Q: What is the target?

A: The N-terminal Rossmann domain-containing protein of an Effusibacillus ketol-acid reductoisomerase (KARI), possibly just one domain of it.

Q: And the site? Here are the sequences.

Target: MGDFAELKGKTVALLGYDNIAIEQAKKLRELGIKVIIGVREGWNEEAAKQDGFQVFNLHEAVAQADIIQVW

Starting binder, a 125-residue nanobody: EVQLVESGGGLVQPGGSLRLSCAASGFNFSIAVMAWFRQAPGKEREGVSGIIIPVGRTYYADSVKGRFTISSDNAKNTVYLQMNSLRPEDTAVYYCARATRIRRGGTVYLSGDYWGKGTLVTVSS

Modelled complex:
């Protein structure tokens, strides 16, 4: 796992915000990596906002992200 | 447990068509990035096509653009690869994968993290 250098200056999008995504999002942020959360109508976005992440709809998140990961 | 089961491979003549299927389970398919990779004998595995399931955005290797089409049926947790105008160079084991989409310098790469066992496609006279 020596690849965090390739994430420097990059935006990572997580699609959805469940308990596993929360943990990974916070770890990436602590490493200085920009993380955004993609959601669609009806998905719970409030936990992500309460944790301080920017939330976008899925299409906006995909367009902005350098990396799209699923957890 | 993540499971990816490919089917639809076979022997076909040049210019022919095949449709591959990949049945997925053990993860939330509706938010996944799914991809097809292939590996010819003696060569490294290479990305063929990918799809960001929740938005329908697709990607193709230059060598297959215009000939192959990736699609999905979200109700069936299934990804398809329609392969048209097949060439002998398309002969390979085709793998379904759950992937990460990576954009670097305007170029899109796919990196697989879970793989099926593969389905053999042979294009020969």

A: The site takes in the target's strand from Ile67 to Val70, the helix bearing Leu58, His59 and Val62, and nearby loops. Numbering runs sequentially along each chain, without an antibody scheme. Every structure and binding outcome here is computed rather than measured. Each round mutates the reference, the best binder so far.

Q: Is V55L/R101K/R103Y bad news for binding?

A: Yes, predicted binding suffers. In the starting design, CDR2's Val55 rests on the target helix, while CDR3's Arg101 and Arg103 hydrogen-bond to the target backbone around Ala65. Lysine and tyrosine may not reproduce those bonds, but the variant has no reliable pose to check.

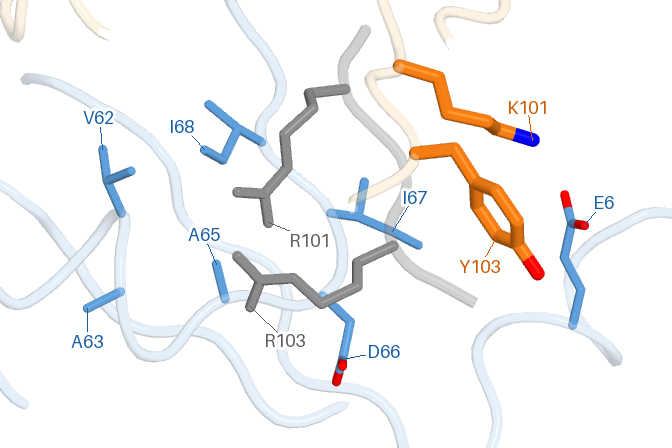
R101K/R103Y overlaid on the reference pose near target Ala65, Asp66 and Ile68, with old side chains gray, new ones orange and target residues blue. Throughout, dashed lines are the polar contacts of just the one model drawn; only those that persist from model to model count as bonds in the text.

Q: True or false: I52L/I102T/R104S and the reference bind about equally.

A: False; the variant is predicted to bind worse. Binder Ile52 lies against target Val62 and Ile102 against target Ile67, while Arg104 only grazes target Glu6. Reshaping one nonpolar contact and making another more polar could be costly, though the model cannot place this variant with confidence.

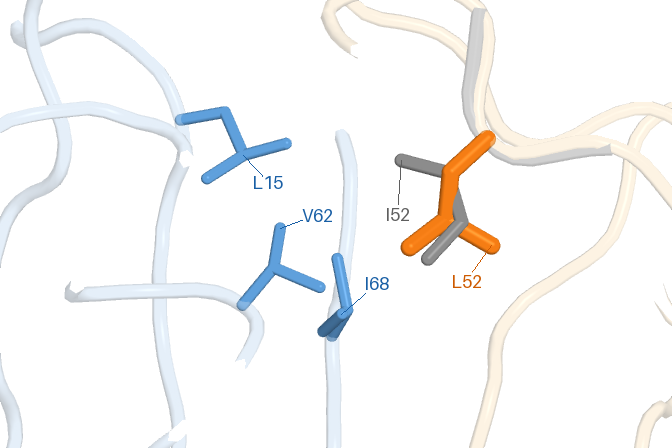
I52L overlaid on the reference pose near target Leu15, Val62 and Ile68.

Q: Suppose I31M/A32D/V55H were present. Would the binder be poorer?

A: Yes, poorer in the prediction. In CDR1, Ile31 meets target Trp43 and Ala32 brushes target Val70. Aspartate at 32 and histidine at 55 bring polar groups toward nonpolar surface, a possible cause, but no dependable pose emerges.

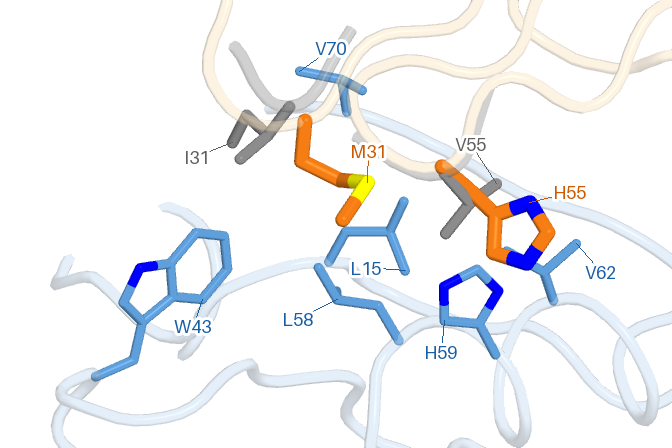
I31M/V55H overlaid on the reference pose near target Trp43, Leu58, His59 and Val62.

Q: Does I31L/V55N/R103A enhance affinity, reduce it or leave it alone?

A: It reduces predicted affinity. Alanine cannot make the side-chain hydrogen bonds of binder Arg103 to the backbone of target Ala63 and Ala65, and asparagine is a polar substitute for Val55. With the pose uncertain, no single mutation can be blamed.

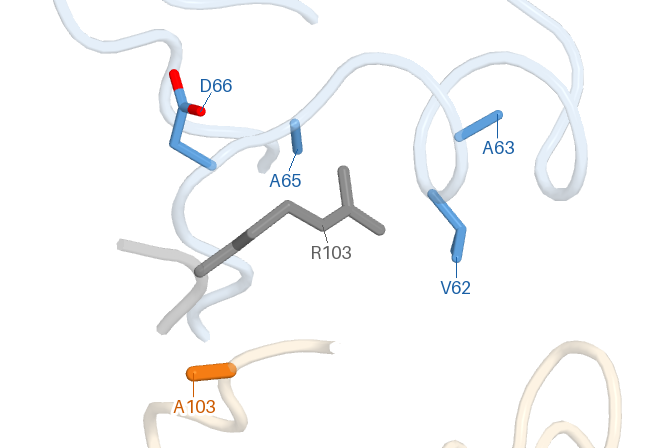
R103A overlaid on the reference pose near target Ala63, Ala65 and Asp66.

Q: Agree or disagree: P54A/R57D/T100N binds better than the reference.

A: Agree, it is predicted to bind better, and it becomes the reference. Binder Thr100 leaned on target Gln69; Asn100 instead hydrogen-bonds to the backbone of target Val70, a job that suits its amide. Binder Pro54 only skimmed target Leu15 and Leu58, whereas the backbone of Ala54 bonds to target Arg40. Binder Asp57 just reaches target Val62, where arginine had no steady contact. Either new bond could contribute.

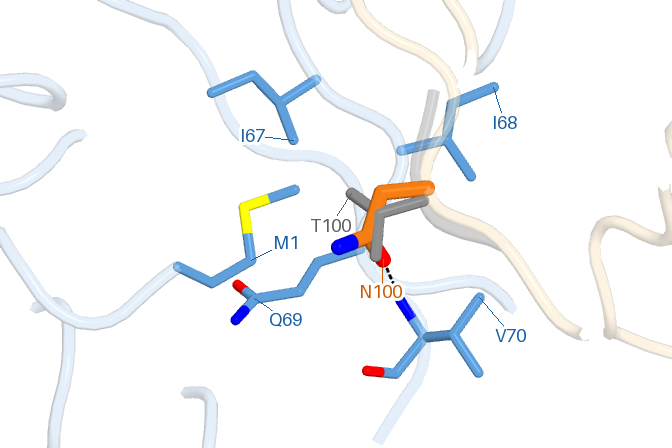
T100N beside target Ile68, Gln69 and Val70.

Q: What's the likely effect of I52V/V55S/N100F?

A: Likely a large loss in binding. Phenylalanine cannot supply binder Asn100's side-chain bond to target Val70. The CDR2 mutations also trim the carbon that covers target Leu58, Val62 and Ile68. These are inferences, since the variant finds no convincing pose.

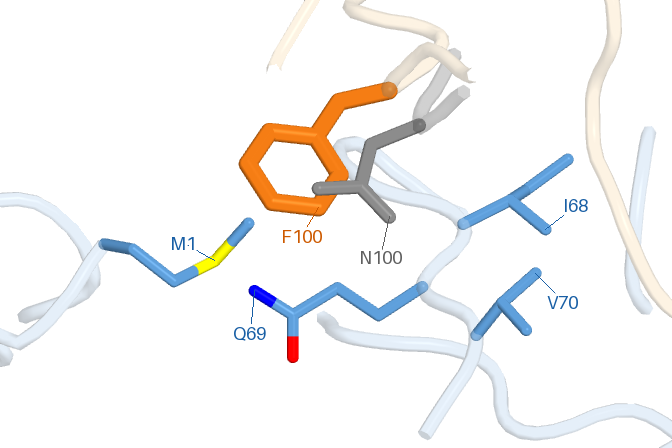
N100F near target Ile68, Gln69 and Val70.

Q: Does N28T/V33I/Y109P hurt binding?

A: No, predicted binding rises sharply, making this the new reference. Binder Ile33 keeps valine's contacts with target Ile68 and Val70 and adds a carbon. Binder Thr28 newly grazes target Trp43, and position 109 has no steady contact before or after.

The pose also shifts. Binder Ser30 gains a hydrogen bond to target Arg40, and Ile31 reaches target Leu58 and Val70. CDR2 gives up Ala54's bond to target Arg40 and some helix contact. Better seating of CDR1 may explain the gain, but which mutation causes it is unresolved.

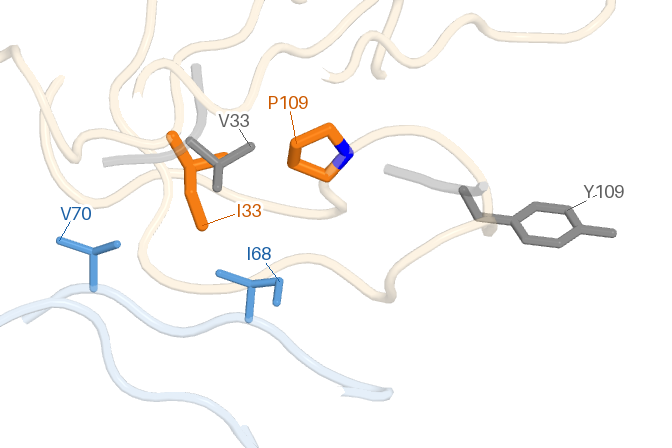
V33I/Y109P, with target Ile68 and Val70.

Q: S30I/I33A/R104S binds about as well as the reference. True or false?

A: False; it is expected to bind far worse. By this stage binder Arg104 is the residue beside target Asp66, and it hydrogen-bonds to the backbone of target Val62 and Ala65. Serine lacks that reach, Ile30 cannot offer a hydroxyl to target Arg40, and Ala33 has little bulk to pack with. No trustworthy pose remains.

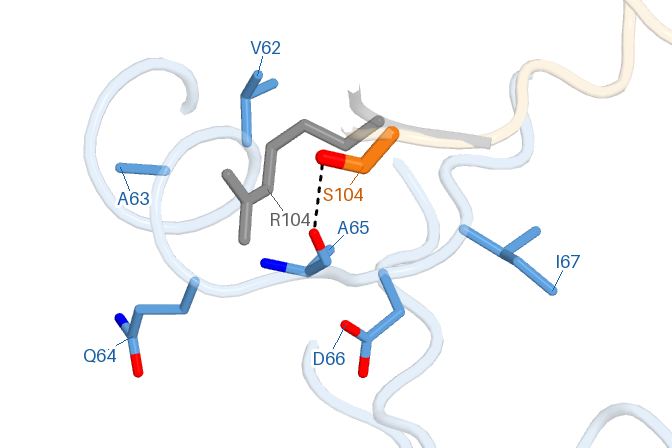
R104S near target Val62, Ala63, Ala65 and Asp66.

Q: Would S30T/I31S/R101K make a poorer binder?

A: Yes, a much poorer one by prediction, with no settled pose. Binder Ile31 sits among target Leu15, Trp43, Leu58 and Val70, a hydrophobic cluster that serine seems ill suited to fill. The other two swaps are milder, at positions touching target Arg40 and Met1, but cannot be cleared.

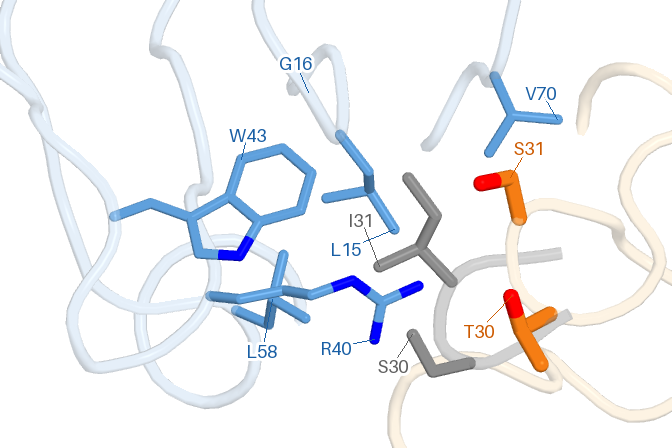
I31S/S30T near target Leu15, Arg40, Trp43, Leu58 and Val70.

Q: How would you categorise I52L/A54E/R103E?

A: As affinity-reducing in the model. Yet binder Glu54 forms a salt bridge with target Arg40 and Glu103 another with target Lys10, each keeping its predecessor's packing. Binder Leu52 adds target Val62 to its Ile68 contact, and Arg101 pairs with target Glu6. The contacts don't explain the loss; extra salt bridges are no guarantee of improvement.

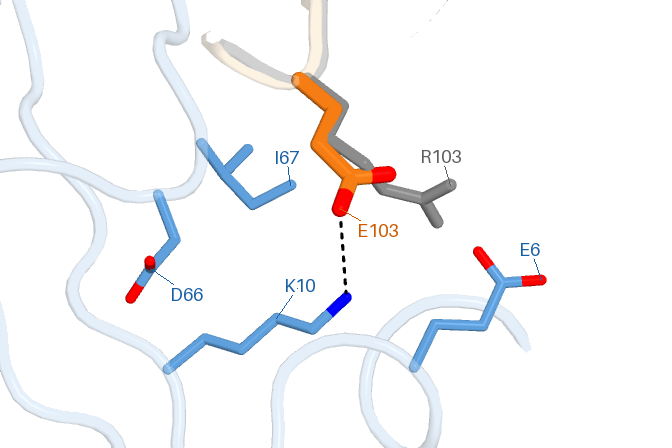
R103E near target Glu6, Lys10, Asp66 and Ile67.

Q: I33L/A99D is a better binder than the reference. Do you agree?

A: No, its predicted binding is far worse. Binder Leu33 still meets target Ile68 and Val70, but Asp99 loses alanine's light touch on Val70. Binder Asn100 drops its side-chain bond to the target backbone, and Ile52 moves from target Ile68 to Val62. A charge beside this nonpolar patch, or leucine's different branching, may disturb the fit.

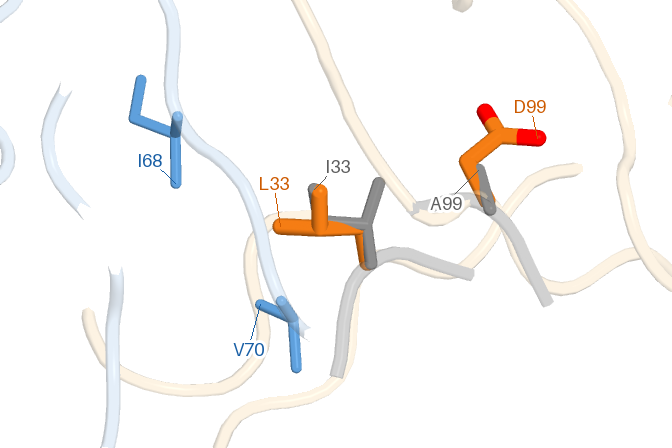
I33L/A99D beside target Ile68 and Val70.

Q: What should we expect from I31V/I102V/R103K?

A: Probably a steep drop in binding. Binder Val31 retains target Trp43 and Leu58 but no longer reaches Leu15 or Val70. Binder Val102 preserves the backbone bond and packing with target Ile68, and Lys103 still lies on target Ile67. The visible loss is at 31, suggesting that even one carbon matters there, though it isn't tested alone.

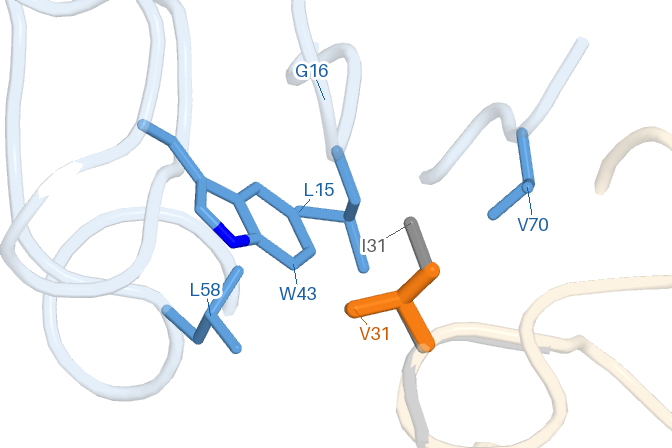
I31V among target Leu15, Trp43, Leu58 and Val70.

Q: Is S30Y/R101A/R104L bad news?

A: Yes, computed binding suffers badly. Binder Leu104 keeps the main-chain bond to target Asp66 and packs nearby, but cannot make arginine's bonds to target Val62 and Ala65. Binder Tyr30 trades a hydrogen bond to target Arg40 for packing on Arg40 and Leu58, and Ile31 leaves target Trp43. Position 101 moves from target Met1 to Gln69. The added packing apparently fails to make up for the losses.

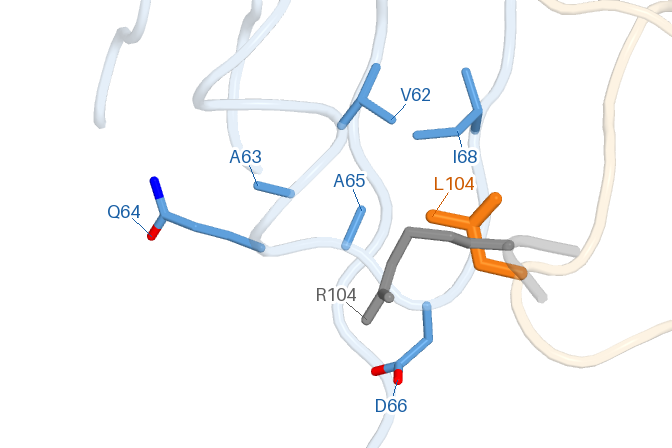
R104L near target Val62, Ala65, Asp66 and Ile68.

Q: True or false: N100R/R103K/R104Y roughly matches the reference.

A: False; it is modelled to bind far worse. Binder Arg100 and Tyr104 keep the main-chain pairing with target Val70 and Asp66, and Lys103 stays on target Ile67. But the side-chain hydrogen bonds from both 100 and 104 vanish, and binder Ile52 loses target Ile68. Backbone pairing alone seems insufficient.

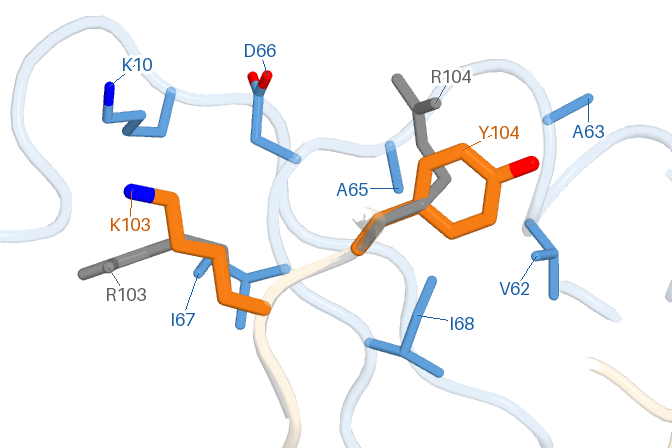
R104Y/R103K near target Val62, Ala65, Asp66 and Ile67.

Q: Suppose A54P/N100T/I102V were introduced. Would binding weaken?

A: Yes, greatly, according to the prediction. Binder Thr100 keeps its main-chain bond to target Val70 but lacks asparagine's side-chain bond and its contact with target Trp71. Binder Val102 still pairs with target Ile68 but stops packing against it. Binder Pro54 touches target Leu58 as alanine did, while Ile31 loses target Val70. A looser grip along the strand is a plausible cause.

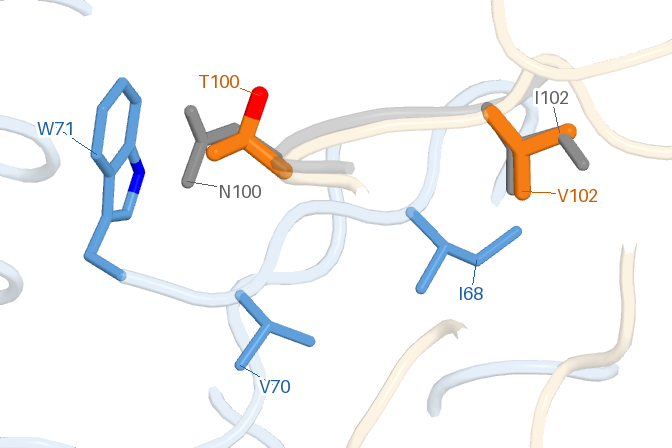
N100T/I102V beside target Ile68, Val70 and Trp71.

Q: Is S30E/R101S affinity-enhancing, reducing or neutral?

A: Enhancing, by prediction, and it takes over as the reference. Binder Glu30 replaces serine's hydrogen bond to target Arg40 with a salt bridge, and also packs against Arg40 and Trp43. Binder Ser101 gives up arginine's contact with target Met1 and only skims the strand. The charge pair is an appealing explanation, but shedding the long arginine may also help.

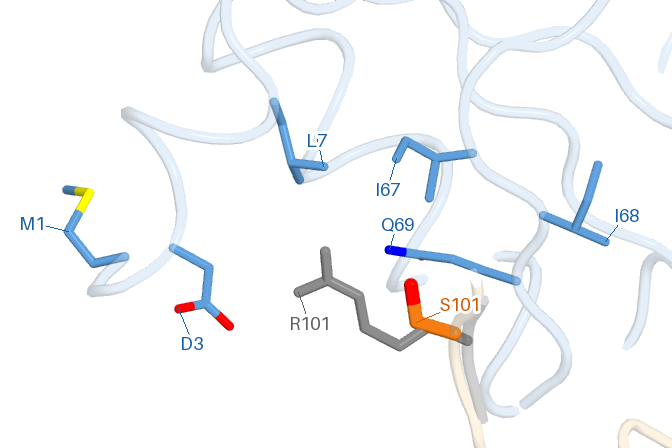
R101S near target Met1, Ile67, Ile68 and Gln69.

Q: Agree or disagree: I31S/I33F improves on the reference.

A: Disagree; predicted binding is far weaker. Binder Ser31 keeps only target Trp43 from the hydrophobic cluster, and Phe33 holds target Val70 but loses Ile68. CDR2's contacts rearrange too, with Ile52 leaving target Ile68. The patch appears to suit isoleucine better than this pairing of a small polar group and a bulky ring.

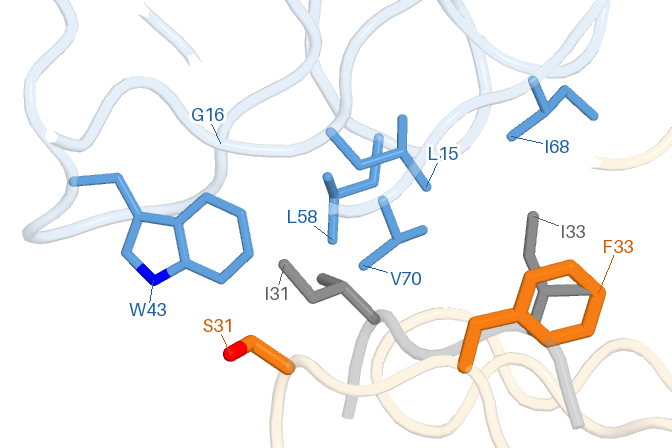
I31S/I33F near target Leu15, Trp43, Leu58, Ile68 and Val70.

Q: What's the likely effect of E30S/A54P/N100T?

A: Likely a major loss. All three restore starting residues. Binder Ser30 hydrogen-bonds to target Arg40 but forfeits the salt bridge, and both it and Ile31 are off target Trp43. Binder Pro54 stays on target Leu58. Thr100 touches target Trp71 this time, yet again lacks the side-chain bond to Val70, which supports a role for asparagine without isolating it.

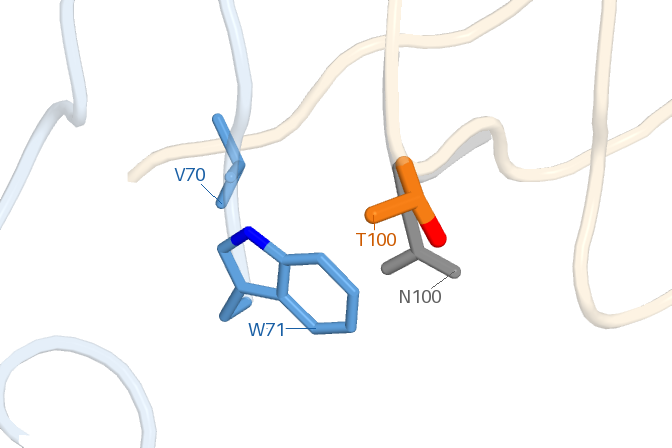
N100T beside target Val70 and Trp71.

Q: Does I33F/S101D/R103K spell trouble for binding?

A: Yes, predicted binding falls a long way, and no credible pose forms. Phenylalanine may again fit poorly where binder Ile33 meets target Ile68 and Val70. Binder Asp101 adds a charge beside the target strand, and Lys103 replaces the arginine lying on target Ile67. Their shares cannot be separated.

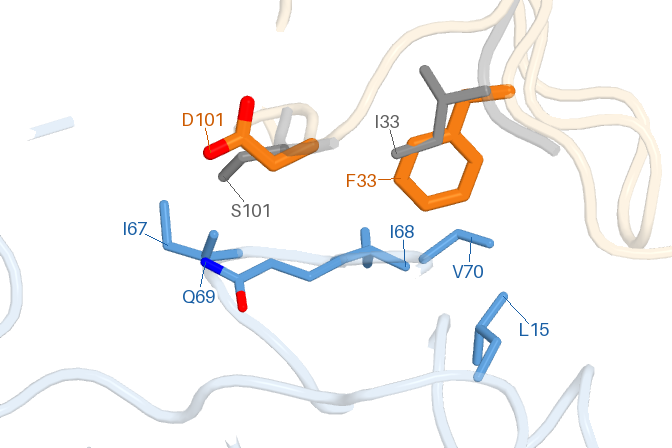
I33F/S101D near target Ile67, Ile68, Gln69 and Val70.

Q: Which design comes out best?

A: The one carrying P54A/R57D/T100N, N28T/V33I/Y109P and S30E/R101S. It is predicted to bind far better than the start, with a confidently modelled interface.

Final binder: EVQLVESGGGLVQPGGSLRLSCAASGFTFEIAIMAWFRQAPGKEREGVSGIIIAVGDTYYADSVKGRFTISSDNAKNTVYLQMNSLRPEDTAVYYCARANSIRRGGTVPLSGDYWGKGTLVTVSS

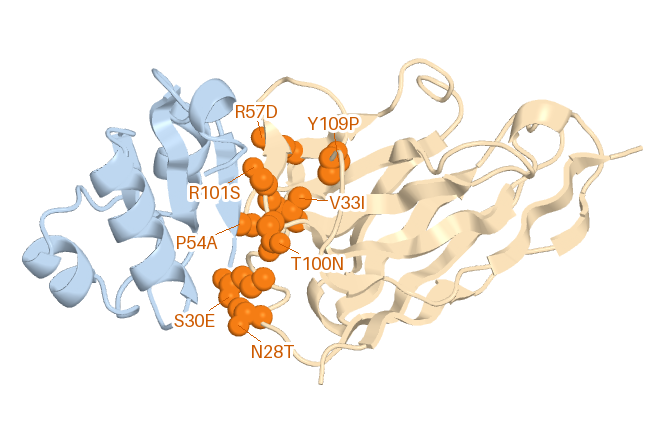
The whole final complex, with the target pale blue, the binder pale orange and side chains that differ from the start as orange spheres.

Q: What does this target want from a binder?

A: The predictions favor a CDR3 that runs along the target's strand, with binder positions 100, 102 and 104 pairing through the backbone with target Val70, Ile68 and Asp66. They favor side chains that reinforce this pairing: Asn100 bonding to the backbone of target Val70, Arg104 to that of target Val62 and Ala65, and Ile102 and Arg103 lying on target Ile68 and Ile67.

In CDR1, they favor Ile31 in the cluster of target Leu15, Trp43, Leu58 and Val70, Ile33 over target Ile68 and Val70, and an acidic residue at 30 facing target Arg40. In CDR2, modest nonpolar side chains at 52, 54 and 55 cover target Ile68, Leu58, His59 and Val62. A small serine suffices at binder position 101.

They argue against shrinking or reshaping the isoleucines, losing the side-chain hydrogen bonds at 100 and 104, placing charge at 99, and assuming that any new salt bridge helps. Because the mutations always come in groups, each single-position preference remains an inference.